The target was a DUF3489 domain-containing protein from Alphaproteobacteria.

Target sequence: MAKTSKAKTKTAQKRKAPAKAKTPGTRANSKQAQLIEMLKRPEGATIDEIVKKFDWQAHTVRGALAGALKKKLGLNVQSEKVEGRGRVYRIKA

Starting nanobody, numbered sequentially along the chain: EVQLVESGGGVVQPGGSLRLSCVASRITVSSNDMAWYRQTPGNQRDWLATIYSSGSIYYADSVKGRFTVSRDNAKNTVYLQMNSLRPEDTALYYCRDYNNDYWGQGTLVTVSS

Every structure here was computed and every effect came from comparing predicted interfaces, so nothing was measured.

We begin with Y98M, in the binder's CDR3, which was a poorer predicted binder than the starting design, our initial baseline. The tyrosine had rested against the target's R41 and E43 and made a hydrogen bond to E43. Methionine has neither a ring nor a hydroxyl to do those jobs, and the mutant could not be placed on the target with confidence.

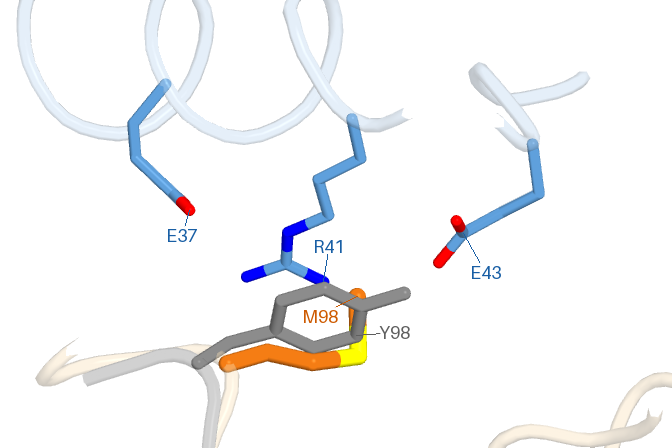
Y98M, overlaid on the baseline pose near target E37, R41 and E43, with the old side chain gray, the new one orange and target residues blue. Only one of the repeated predictions is pictured each time, with dashes for its possible hydrogen bonds; the discussion ignores those that don't recur across predictions.

With Y98W, predicted affinity decreased sharply. Tryptophan kept an aromatic surface, yet no reliable binding arrangement emerged. Its larger ring system may have been unable to lie against target R41 while also offering a hydrogen bond to target E43.

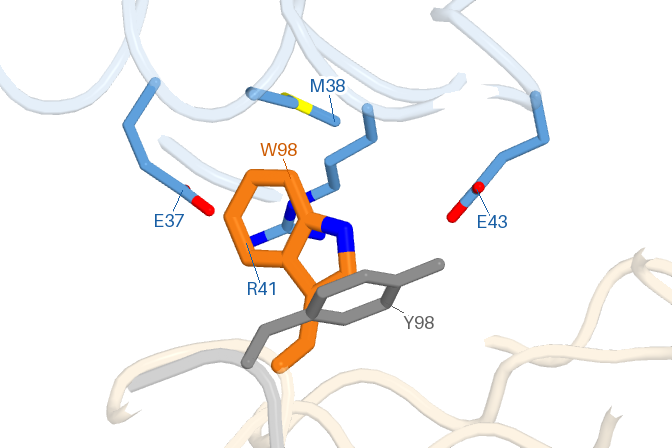
Y98W, overlaid on the baseline pose, with target E37, M38, R41 and E43.

The Y98H mutant was a far poorer predicted binder than the baseline, and its placement was uncertain. Histidine is both aromatic and able to donate a hydrogen bond, but it is shorter than tyrosine, so it plausibly fell short of target E43.

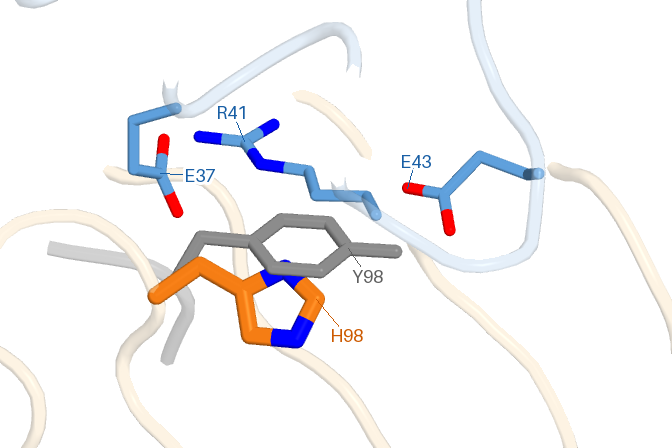
Y98H beside target E37, R41 and E43.

Y98T was expected to reduce affinity greatly. Threonine does carry a hydroxyl, but close to the backbone, with no ring to cover target R41 and E43. The modelled complex was unreliable, and the result suggested that a hydroxyl alone could not stand in for tyrosine.

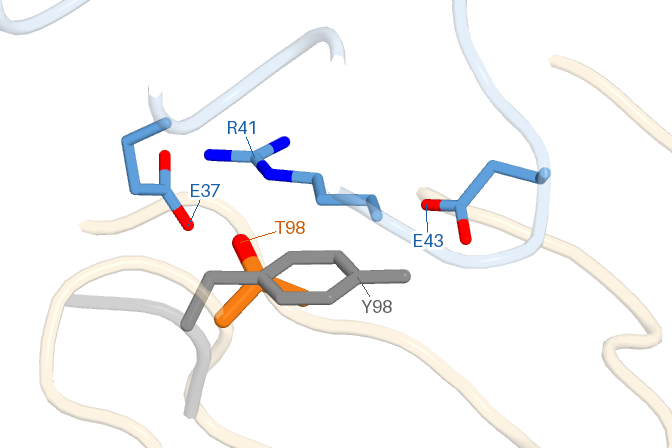
Y98T, overlaid on the baseline pose, with target E37, R41 and E43.

Let us turn to CDR2, where S56R decreased predicted affinity. The serine had only grazed the target's K52. Arginine would bring a long, positive side chain toward that lysine, so repulsion or crowding is a reasonable guess, though the mutant gave no dependable pose to check it against.

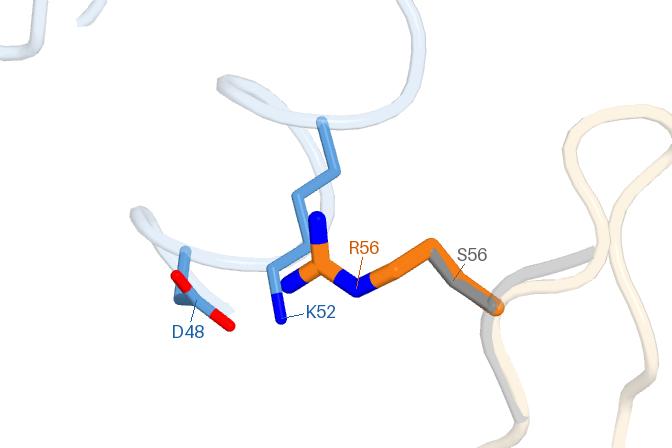
S56R, overlaid on the baseline pose, with target D48 and K52.

In the same loop, Y52L made a much poorer predicted binder. The tyrosine had lain against M38 and E49, both in helices of the target. Leucine preserved hydrophobic character, but probably lacked the reach and flat face to span the two, and the binder's position became uncertain.

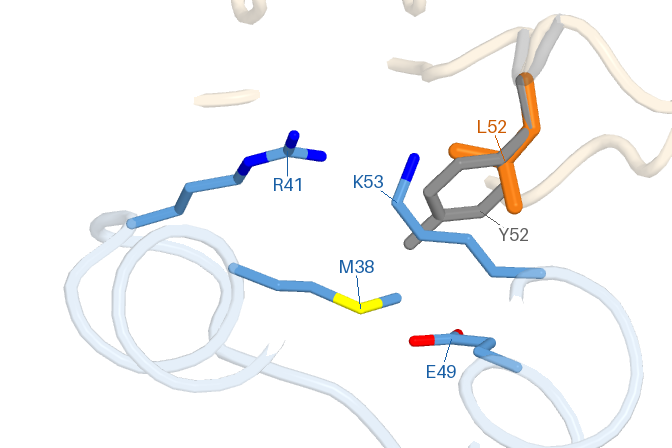
Y52L, overlaid on the baseline pose, with target M38, R41, E49 and K53.

The CDR2 mutation Y58G was expected to reduce affinity. It removed a ring that had leaned on target E49, and left no convincing model of the complex. Glycine also makes the backbone more flexible, so this mutant alone could not tell us whether the missing ring was to blame.

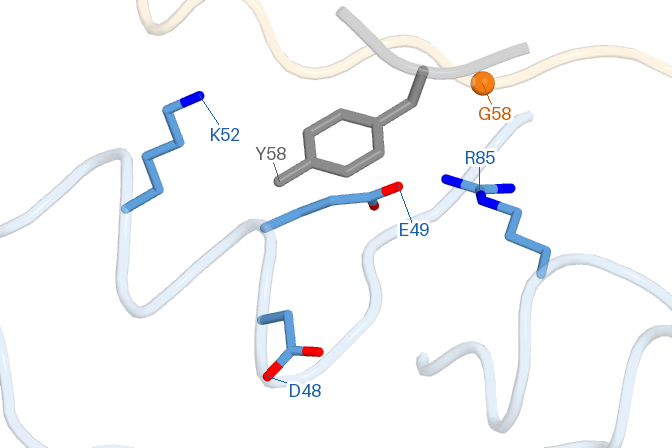
Y58G with target D48, E49, K52 and R85.

With S54G, also in CDR2, predicted affinity increased, and this mutant became the baseline. Neither the serine nor the glycine kept up a contact with the target. Elsewhere, binder Y37 lost its packing against target P42, and binder Y98 its packing against target E43. The contacts therefore did not explain the gain, although glycine may have let the loop turn more comfortably.

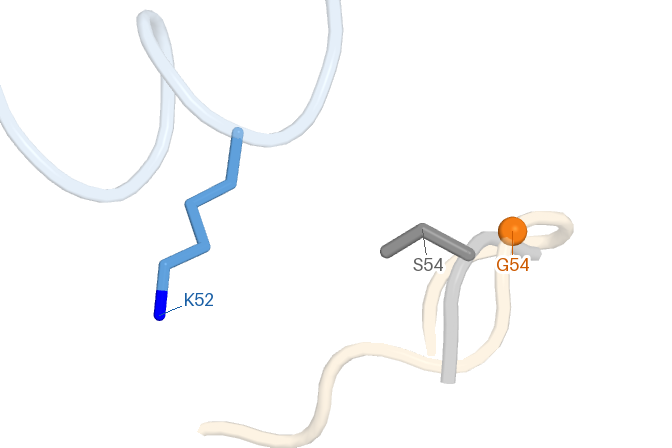
S54G and target K52.

Adding I57T in CDR2 gave a poorer predicted binder than the S54G baseline. Neither isoleucine nor threonine engaged the target consistently, so the contacts offered no explanation. The effect may have been indirect, through the shape of the loop.

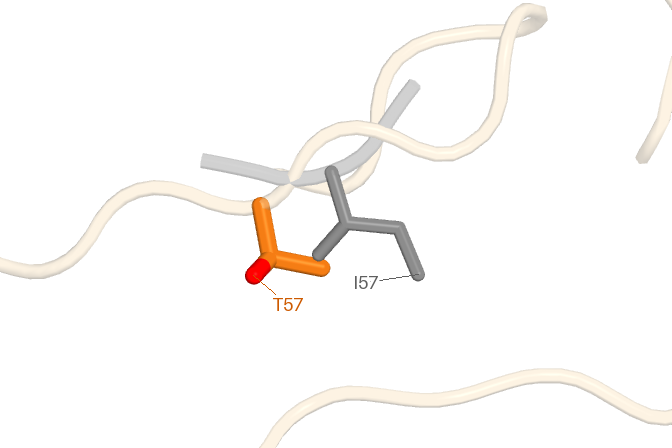
I57T, with no target residue near enough to be drawn.

Y58A was expected to enhance affinity, and it joined S54G in the baseline. Where tyrosine had pressed on target E49, alanine only brushed E49 and R85, and the binder shifted. Binder W47 gained packing against target P42, while binder Y52 gained packing against target E49 and a hydrogen bond to the backbone of target G44. In exchange, binder Y37 lost a hydrogen bond to target E43, W47 came away from target R85, and Y52 from target K53.

Why did alanine and glycine differ? Perhaps a small side chain let the binder settle differently, provided the backbone stayed firm. The two mutations were made on different baselines, however, so S54G may also have mattered.

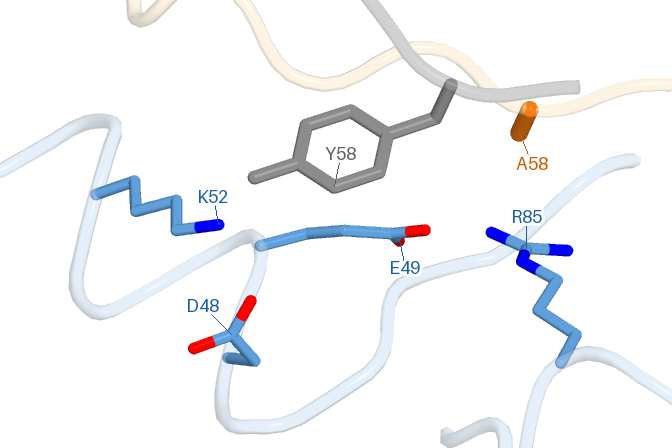
Y58A with target D48, E49, K52 and R85.

Over in CDR1, D33S decreased predicted affinity steeply. The aspartate had sat against target R41 and formed salt bridges with both R41 and K53. Serine, being short and neutral, can form no salt bridge, and the mutant had no trustworthy pose. A negative charge between those two positive side chains appeared to be an anchor.

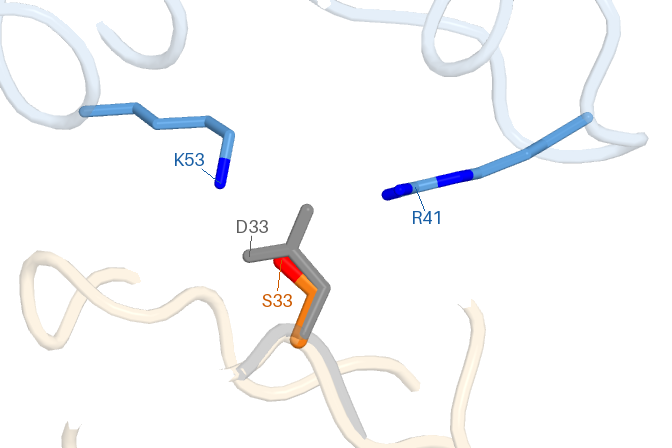
D33S, overlaid on the baseline pose, with target R41 and K53.

The CDR2 mutant S53D was a poorer predicted binder. The serine's hydrogen bond to target K53 became a salt bridge, which might sound like an improvement. But the binder moved, and its S56 stopped packing against target E49. The new charge pair apparently did not repay the cost of that rearrangement.

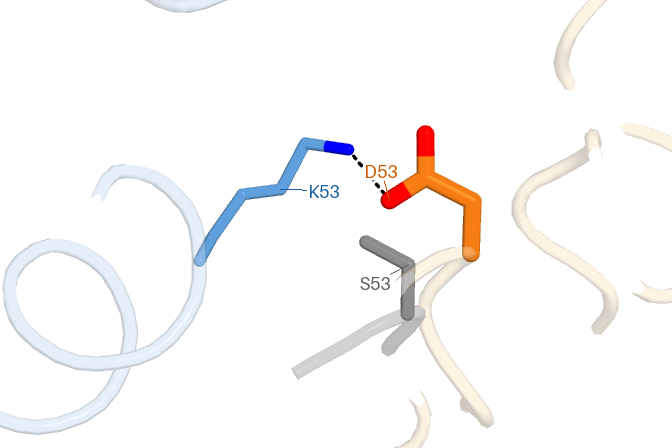
S53D and target K53.

A58W was expected to reduce affinity substantially. Alanine had made only glancing contact with target E49 and R85, and with tryptophan the binder could no longer be positioned reliably. So large a ring probably did not fit the arrangement adopted after Y58A, and alanine stayed.

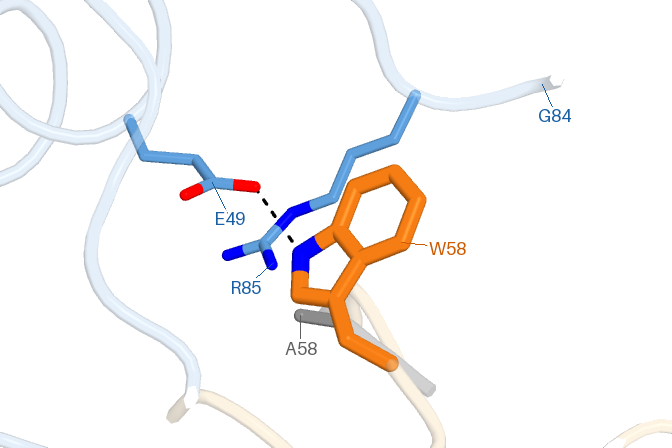
A58W with target E49, G84 and R85.

Predicted affinity decreased greatly with Y52K. In this baseline the tyrosine lay against target M38 and E49, and hydrogen-bonded to the target's G44 backbone and R85. Lysine might in principle pair with E49, but it has no ring and would bring a positive charge near R85. Either could account for the lack of a well-defined complex.

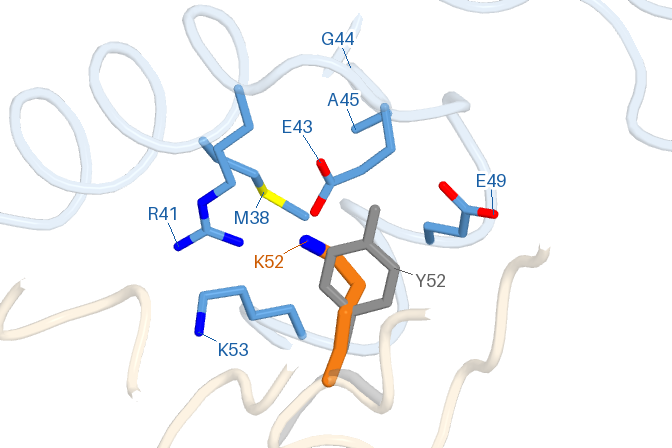
Y52K, overlaid on the baseline pose, with target M38, R41, E43, G44, A45, E49 and K53.

Back in CDR3, Y98F produced a far poorer predicted binder. The baseline tyrosine was in contact with both R41 and E43 of the target and hydrogen-bonded to E43. Phenylalanine lacks only the hydroxyl, yet that was enough to leave the pose in doubt. This was the cleanest sign that the hydrogen bond mattered, and together with the other substitutions it suggested a need for a donor held at just the reach of a tyrosine ring.

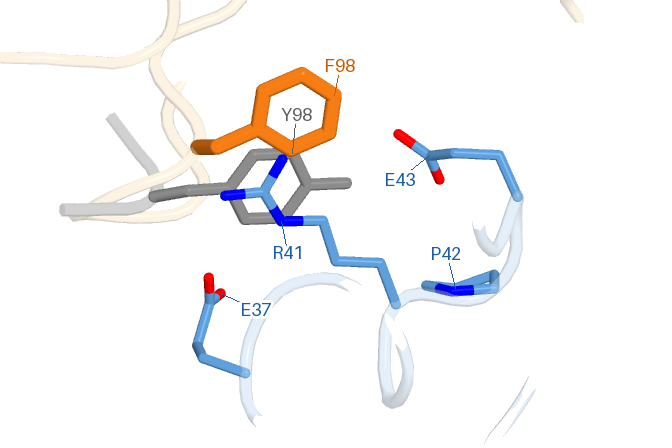
Y98F with target E37, R41, P42 and E43.

One residue along, N99D increased predicted affinity and was carried into the baseline. The asparagine had no lasting contact with the target, whereas aspartate formed a salt bridge with target K53. As the pose adjusted, binder T50 gained packing against target E43, binder S56 gained a hydrogen bond to target E49, and binder S53 gave up its hydrogen bond to K53.

Asparagine and aspartate are nearly the same size, so charge was the likely cause. Recall that S53D had reached the same lysine with the opposite result, which suggests that the position supplying the charge mattered too.

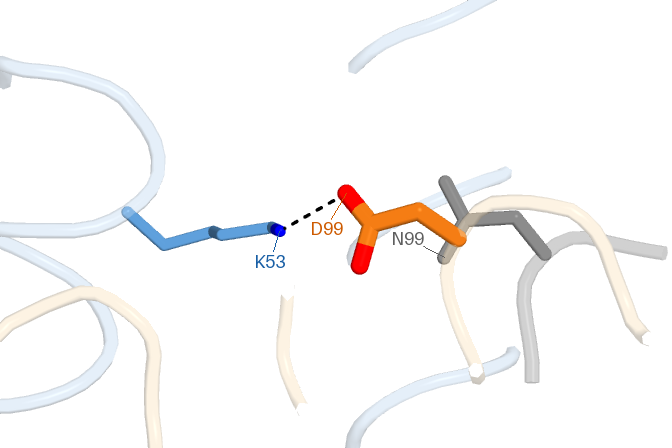
N99D and target K53.

Against that baseline, Y52R was a much poorer predicted binder. Arginine has a flat end group and can donate hydrogen bonds, but no credible pose showed it replacing the tyrosine's packing on target M38 and E49 or its bonds to target G44 and R85. Like lysine, it may have been unwelcome near the target's own arginines.

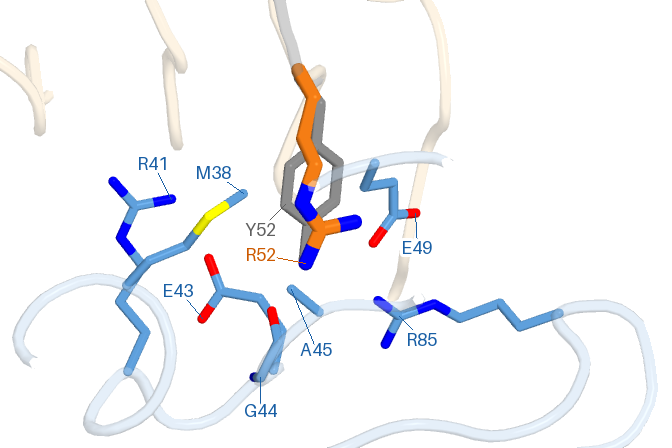
Y52R, overlaid on the baseline pose, with target M38, R41, E43, G44, A45, E49 and R85.

Y52N was expected to reduce affinity by a wide margin, and it left the binding arrangement unresolved. Asparagine is polar but was probably too short to cover target M38 and reach target G44 and R85. Since hydrophobic, positive and neutral polar replacements all fared badly, the simplest reading is that the site favored tyrosine's combination of ring and hydroxyl.

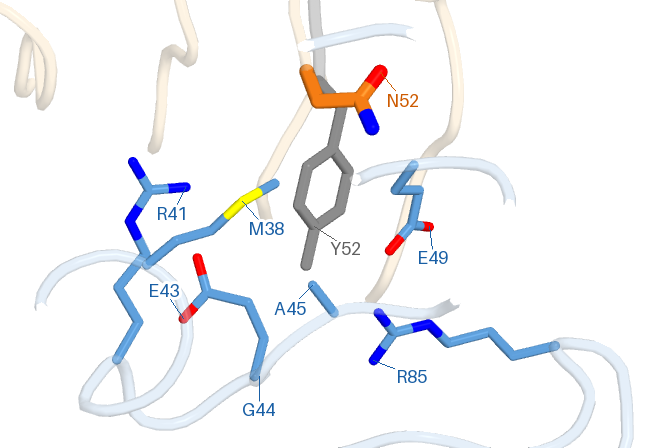
Y52N, overlaid on the baseline pose, with target M38, R41, E43, G44, A45, E49 and R85.

The best design overall thus carried S54G, Y58A and N99D, and it was a far better predicted binder than the starting nanobody, with a confidently modelled interface.

Its sequence was: EVQLVESGGGVVQPGGSLRLSCVASRITVSSNDMAWYRQTPGNQRDWLATIYSGGSIAYADSVKGRFTVSRDNAKNTVYLQMNSLRPEDTALYYCRDYDNDYWGQGTLVTVSS

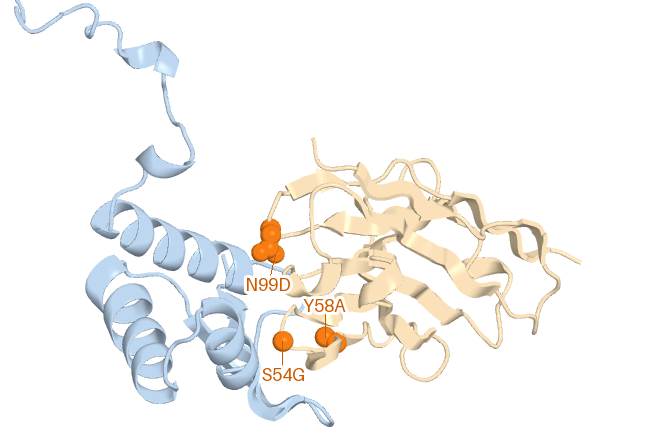
The whole final complex, with the target pale blue, the binder pale orange and the side chains that differ from the start as orange spheres.

So what does this target want from a binder? The predictions favored acidic side chains facing its R41 and K53, with binder D33 bridging both and binder D99 adding a salt bridge to K53. They also favored tyrosine at binder positions 52 and 98 over every replacement tried. Y98 covered target R41 and E43 and hydrogen-bonded to E43, while Y52 covered target M38 and E49 and hydrogen-bonded to the target's G44 backbone and R85. Around this core, binder W47 rested on target P42 and E43, binder T50 bonded to target E43, and binder S56 to target E49, although W47 and T50 were never varied.

Elsewhere in the binder's CDR2, the predictions favored glycine at 54, isoleucine over threonine at 57, and alanine at 58, which ended up against target R85. They argued against tryptophan at 58, against glycine there on the starting background, and against arginine at 56. They also disfavored aspartate at 53, a reminder that a new salt bridge should be judged together with what it does to the rest of the modelled interface.